Mutations in a nanobody directed at a DUF2750 domain-containing protein

The target was a DUF2750 domain-containing protein from Rhodanobacteraceae, represented by this sequence: MKEIEAVSKLSREARVEHFIKRVVGHEELWGIQRDGWVLAGNGSGLEVFQVWPHEEYARLCCVGEWEDCEPAAISMDDFMNTFVPDFDEKRIVVGVFYTPTDNGVLMPPYELAQQLQAHEDEWY

The site combined a hydrophobic patch (target L46, V93 and V105 to P109) with a turn around S44 and G45 and several charged residues, including R12, E13, D88 and R91.

The starting binder was a 115-residue nanobody: QVQLQESGGGLVQPGGSLRLSCAASGSFSPSDLMGWYRQPPGKQREWVATILTPRYIGYADSVKGRFAISRDNAKNTVYLQMNDLKPEDTAVYYCNAQTRPGDSWGQGTQVTVSS

Computed backbone of the complex, before any changes:
């Protein structure tokens, strides 16, 4: 509980760093589902796949029109090898670590993959 | 804080072209979503185009094929090339950046398309 509050108050950039460390360390990340994976439109013509480092952060964002969504885990391998190439082909942007009060960081799917791979390489 | 300054608006005949520029100052990131919106006379502001990178661009249906958005991150500038302009493109055009702690908006530049 205290960790979730503290991390949620970090800047967007610091939350991205937290996301990367946790995803590489636990080899999983989280999206939300409602009869399949949910894509968000942000009113600007780009579809966004939102991702979180942990179930509880994703669940905090399941409010309002998203209240019937459920967090679901994605393995890092599936994300890197299946989701990222599919998102790139479809021009879907990844939104990293939204909170109920702050937007996440938008980035191309291969940019996030590169950051995850770079951090993983630091452990060898 | 990000400040946005639009330029390049003016009066042009139907079928003409204009290029709008939006210079950003202050804290600004290549990871920020940049866009153009417009407000036609007597109407609500509407989305025109959005860019994250050259591969990740969106356009409103009404401007596809006629307008092109681009950005130069080294110069912190976003452009809107407007070709084959029509009277319905008449509006105040606003630059937008999604930055922390929220959106930043320019003051707008007037584009008028009239014969």

Numbering runs sequentially along each chain and follows no antibody scheme. Each trial was made on the best design so far, called the template, and compared with it. All structures and binding effects were model predictions, and experiments might show something different.

Trial 1 combined L33Y in CDR1 with L52Y in CDR2. Binder L33 had rested on target L106, and L52 on target V93, L106, M107 and P108. The double mutant was predicted to underperform the template by a wide margin. It could not be placed reliably on the target, so its contacts were unknown. Two tyrosines may have been too bulky for the space the leucines shared.

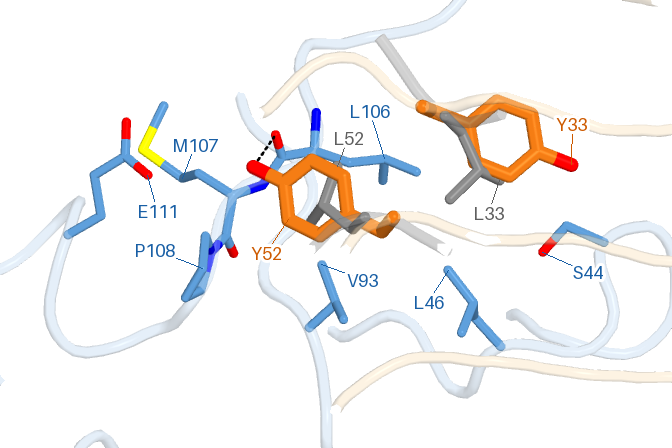
L33Y and L52Y, with old side chains in gray, new ones in orange and target residues, including V93, L106 and P108, in blue. The close-ups each come from a single predicted structure, whose polar contacts are dashed; the text follows the consensus of the predictions, so the two can differ.

Trial 2 paired L52F, on the hydrophobic patch, with R55D, also in CDR2. Binder R55 had formed a salt bridge with target D88 and a backbone hydrogen bond to the like-charged R91. There was reason to expect neither stronger nor weaker binding. F52 retained the leucine's partners and D55 kept the backbone bond, while both the salt bridge and binder Y56's hydrogen bond to D88 disappeared. Relief of repulsion from R91 and new hydrogen bonds to target N103 may have compensated.

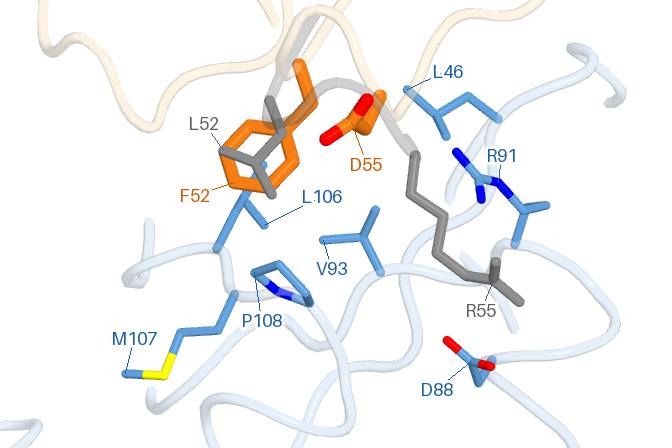
L52F and R55D with target D88, R91, V93 and L106 to P108.

Trial 3 introduced L52I and, in CDR3, R100Y. Binder L52 had spanned the hydrophobic patch, whereas R100 had only grazed target E13 and D102. The pair was a predicted loss for binding. Y100 lay against target E13, V16 and V105, but I52 reached only P108. Thinner packing on the patch may have outweighed the new contacts, although the two effects were not separated.

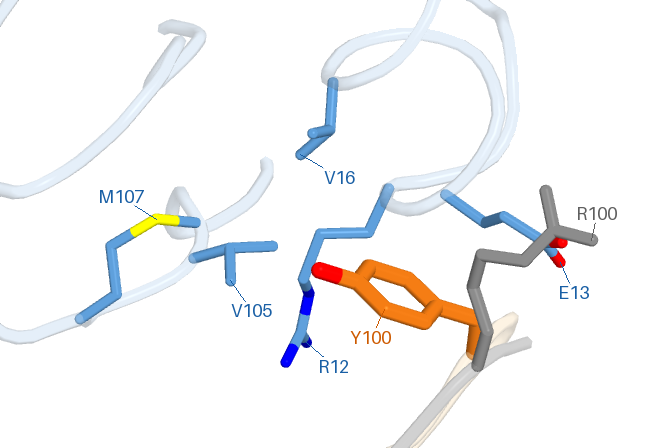
R100Y with target E13, V16 and V105, the old binder overlaid on the new pose.

Trial 4 made S31F in CDR1 and T53N in CDR2. Binder S31 had brushed target V105, L106 and E111, and T53 had leaned on P108. With both in place, the modelled binder plausibly bound worse. F31 met target V105, while N53 drew back from P108 and binder Y56 lost target I92. The added ring perhaps failed to repay the looser CDR2 packing.

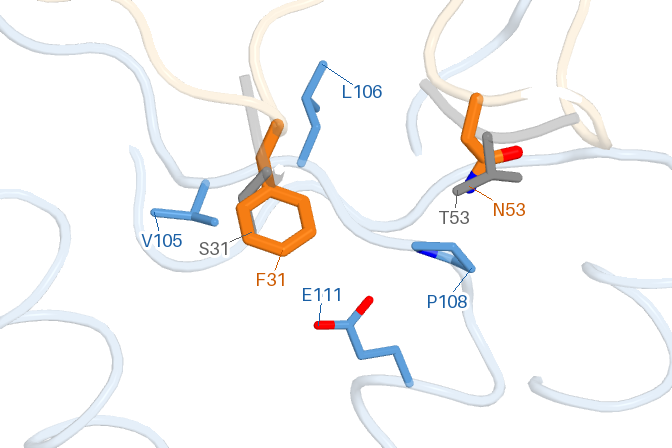
S31F and T53N with target V105, L106, P108 and E111.

Trial 5 tested R100L, replacing the arginine that skimmed target E13 and D102. Relative to the template, it seemed to leave predicted complex formation unaffected. L100 settled against target R12, apparently exchanging one marginal contact for another.

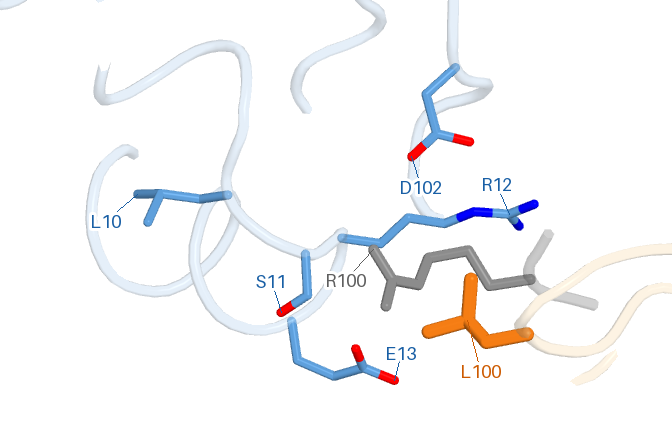
R100L with target R12, E13 and D102.

Trial 6 made S31I, at the serine lying loosely beside target V105, L106 and E111. This binder was predicted to outbind the template and replaced it. I31 had no consistent target contact, so direct packing did not explain the result. Elsewhere, binder Y37 gained a hydrogen bond to target S44, T99 a backbone hydrogen bond to target R12, and R100 contact with target V105, suggesting a shift in how the nanobody sat.

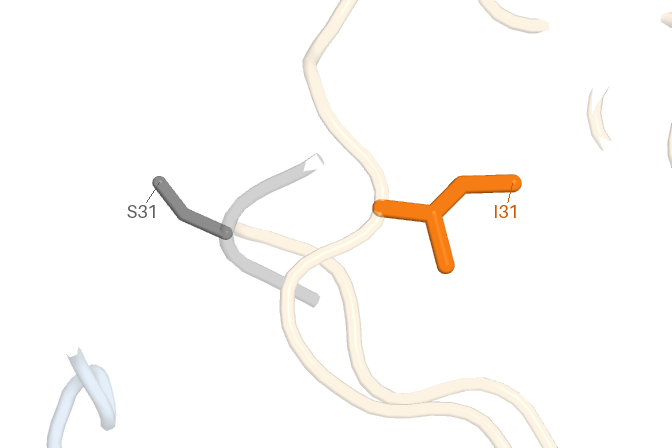
S31I, the old binder overlaid on the new pose, with no target residue near enough to draw.

Trial 7 combined L33D with R100Y. Binder L33 had lightly touched target N42, L46 and L106, and R100 had lain against E13 and V105. There was reason to expect weaker binding. D33 contacted target L46, and Y100 turned to target D102. Binder D32 gained bonds to target R12 and L106, but binder D103 lost its salt bridge to R12 and Y37 its bond to S44. A carboxylate beside hydrophobic residues, a rearranged CDR3, or both could have been responsible.

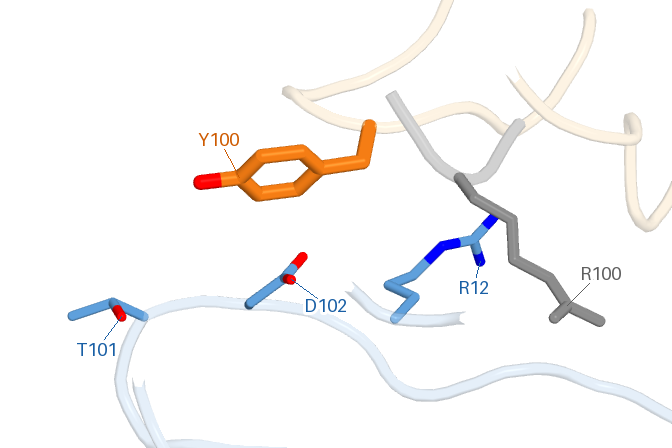
R100Y with target R12, T101 and D102, the old binder overlaid on the new pose.

Trial 8 introduced Y56R in CDR2. The tyrosine had hydrogen-bonded to target D88 while nestling against R91, V93, P108 and P109. The mutation was a computed loss for binding. R56 formed a salt bridge with D88 but left both prolines, which suggested that the ring's fit against them was worth more than an added charge pair.

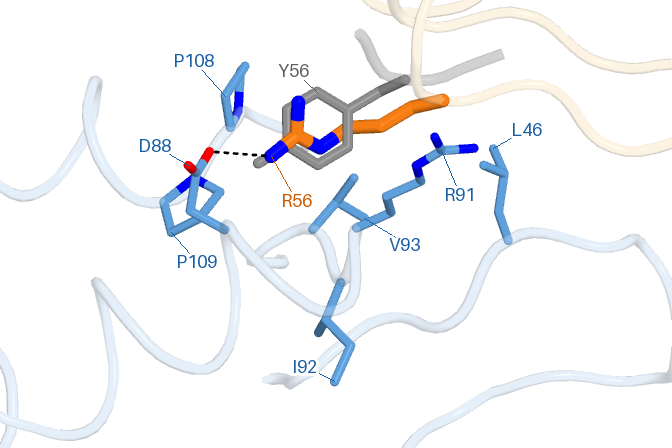
Y56R with target D88, R91, V93, P108 and P109.

Trial 9 made two CDR2 mutations, L52I and G58A. Binder L52 had covered target V93 and L106 to P108, while G58 had scarcely reached G45. With both in place, the modelled binder plausibly bound better, and it became the template. I52 shifted to target L46, V93 and P108, and A58 fitted against G45 and L46. The added methyl group may have filled a gap beside the turn. Neither mutation was tested alone, and L52I had been part of a losing pair in trial 3, so its value may have depended on context.

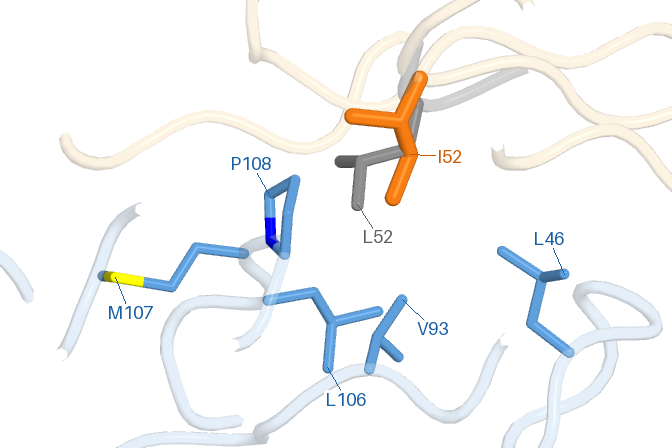
L52I with target L46, V93 and L106 to P108.

Trial 10 tested T99Y in CDR3, where the threonine had made a backbone hydrogen bond to target R12. Relative to the template, it seemed to strongly disfavor predicted complex formation. Y99 lost that bond and hardly reached R12. The large ring probably prevented the loop from holding its backbone in the same position.

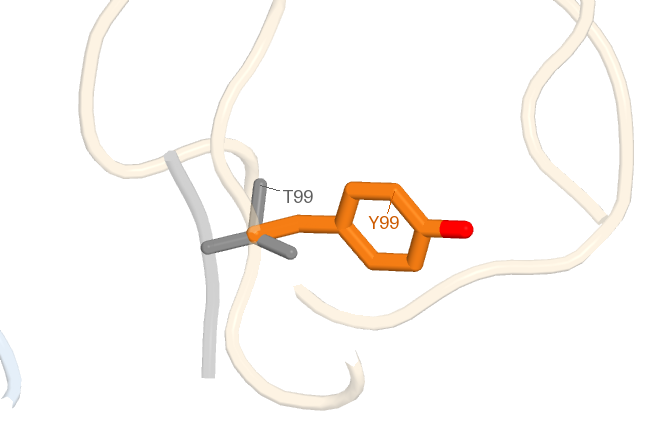
T99Y, with no target residue near enough to draw.

Trial 11 paired Y56N with G102Y in CDR3. Binder Y56 had engaged target D88, R91, V93, P108 and P109, and binder G102 had grazed target R12. The mutant was predicted to underperform the template. N56 retained only V93, and Y102 made no more of R12 than glycine had. As in trial 8, removal of the ring at position 56 was a likely cause, though not isolated here.

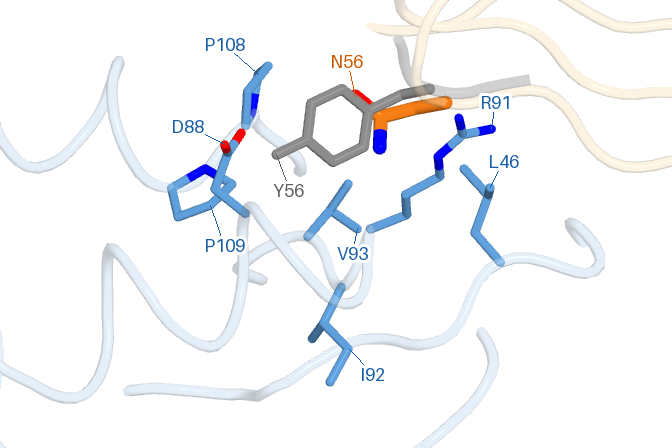
Y56N with target D88, R91, V93, P108 and P109.

Trial 12 made P101Y, at a CDR3 proline with no consistent target contact. There was reason to expect stronger binding, and the mutation was carried forward. Y101 lay against target E13 and hydrogen-bonded to it. Binder R100 gained a backbone-to-backbone bond with E13, and Y37 regained a bond to target S44 lost in trial 9. Besides supplying a hydrogen-bond donor, the exchange may have freed the loop from proline's constraint.

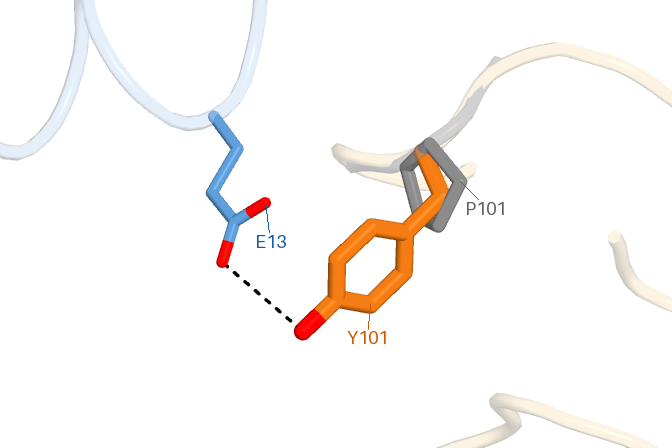
P101Y with target E13.

Trial 13 replaced that tyrosine, the partner of target E13, through Y101R. The mutation was binding-neutral in the prediction, and the template kept Y101. R101 formed a salt bridge with E13, apparently a fair substitute for the tyrosine's hydrogen bond and packing.

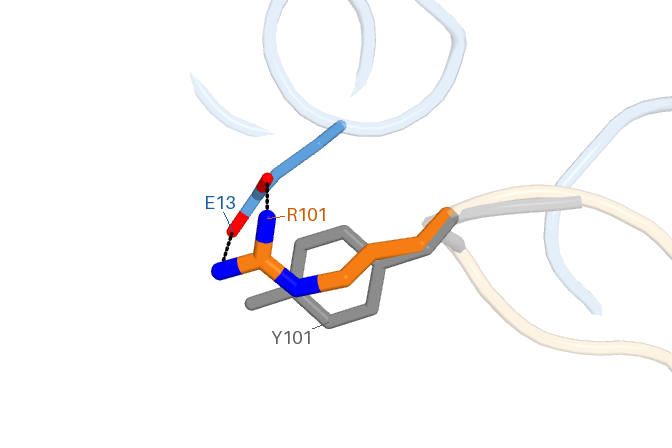
Y101R with target E13.

Trial 14 tested R55K. The arginine had held target D88 through a salt bridge and a hydrogen bond to its backbone, and had also contacted R91. With lysine in place, the modelled binder plausibly bound about as well, and R55 was retained. K55 preserved the D88 interactions but left R91, whose contacts may have been worth little once charge repulsion was included.

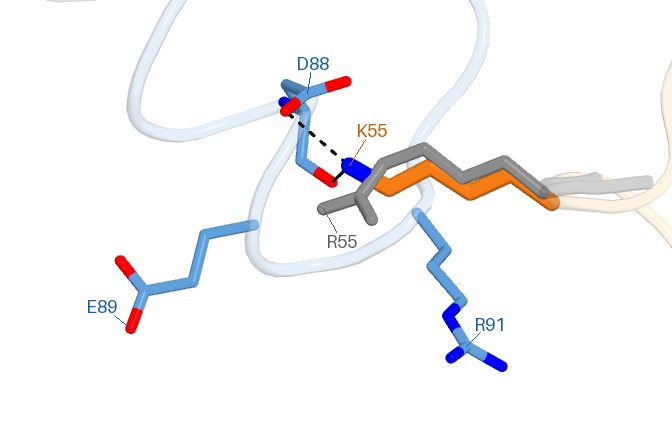
R55K with target D88, E89 and R91.

Trial 15 made R100K. Binder R100 had shared a backbone bond with target E13, rested on E13 and V105, and hydrogen-bonded to Q115. Predicted complex formation seemed unaffected relative to the template, which stayed unchanged. K100 kept the backbone bond and packing, and traded the Q115 bond for a salt bridge with E13, probably an even exchange.

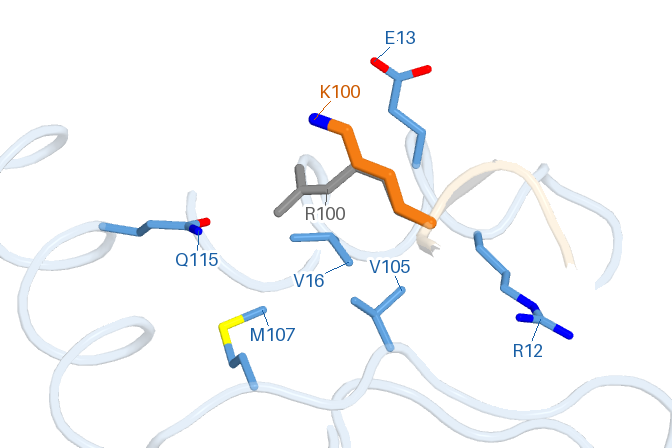
R100K with target E13, V105 and Q115.

Trial 16 introduced D103Q in CDR3, where the aspartate had formed a salt bridge with target R12. This binder was predicted to underperform the template. Q103 made only faint contact with R12, and binder T99 also lost its backbone bond to that residue. The negative charge may have held the arginine in place for both interactions.

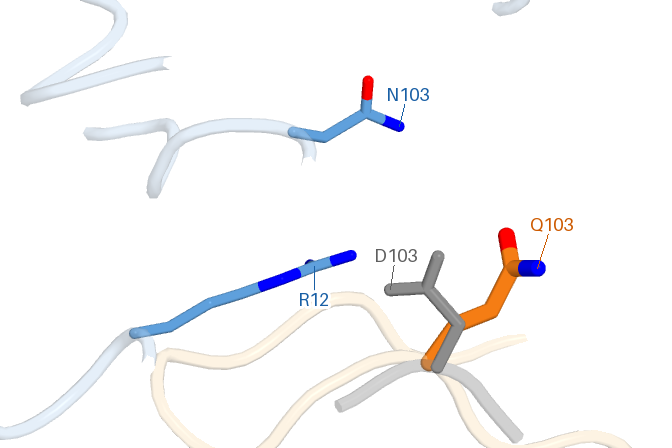
D103Q with target R12 and N103.

Trial 17 combined T53I with R55I. Binder T53 had just brushed target P108, while R55 had engaged D88 and R91. There was reason to expect much weaker binding. I53 made closer contact with P108, but I55 all but lost D88 and R91. A branched, nonpolar residue probably suited this charged edge poorly, since aspartate and lysine had each kept a polar bond there, although a contribution from T53I could not be excluded.

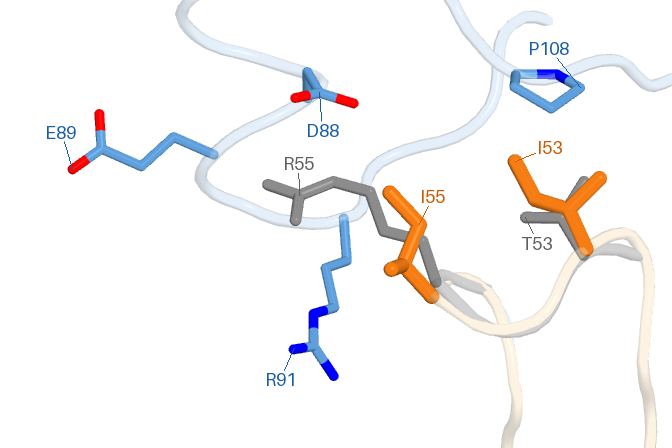
T53I and R55I with target D88, R91 and P108.

Trial 18 tested T50R in CDR2. The threonine had hydrogen-bonded to the backbone of target S44 and sat against S44 and L46. The mutation was a predicted loss for binding. R50 kept these contacts and added a bond to the backbone of target G45, but binder Y37 lost its bond to S44. The contacts explained this only partly; a long, charged side chain may have been costly to accommodate at the turn.

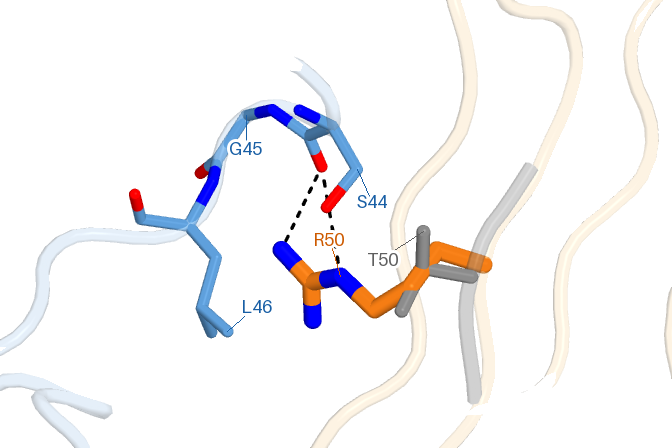
T50R with target S44, G45 and L46.

The best design was the template from trial 12, carrying S31I, L52I, G58A and P101Y. It had a confidently modelled interface and was predicted to bind far better than the starting nanobody. Its sequence was: QVQLQESGGGLVQPGGSLRLSCAASGSFSPIDLMGWYRQPPGKQREWVATIITPRYIAYADSVKGRFAISRDNAKNTVYLQMNDLKPEDTAVYYCNAQTRYGDSWGQGTQVTVSS

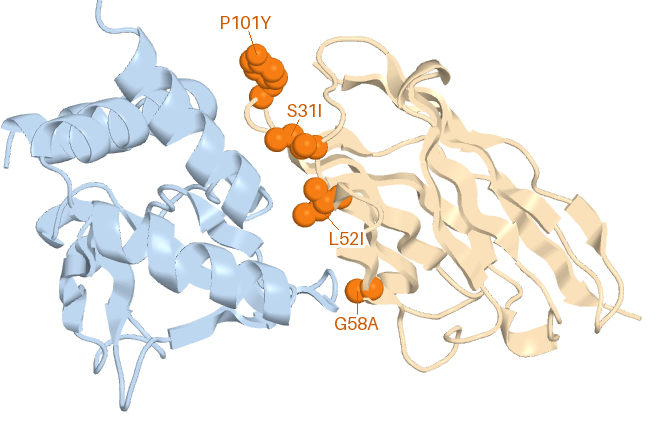
The final complex, with the target in pale blue, the binder in pale orange and side chains that differ from the start as orange spheres.

Overall, the predictions favored a binder that covered the hydrophobic patch with CDR2 and held target R12 and E13 with CDR3. In CDR2, this meant tyrosine at 56 against target D88, P108 and P109, isoleucine at 52 together with alanine at 58 near target L46, and a compact threonine at 50, which joined framework Y37 and W47 at target S44. Binder position 55 accepted arginine or lysine, and aspartate alongside L52F. In CDR3, the predictions favored threonine at 99 and aspartate at 103 for target R12, and tyrosine or arginine at 101 for target E13, with arginine and lysine serving equally at 100. Isoleucine at binder position 31 helped, probably indirectly. The predictions argued against a bulky ring at binder position 99, arginine at 50, and removal of the ring at 56 or the charge at 103. On the less certain evidence of paired mutations, they also disfavored tyrosines at both 33 and 52, tyrosine at 100 and isoleucine at 55.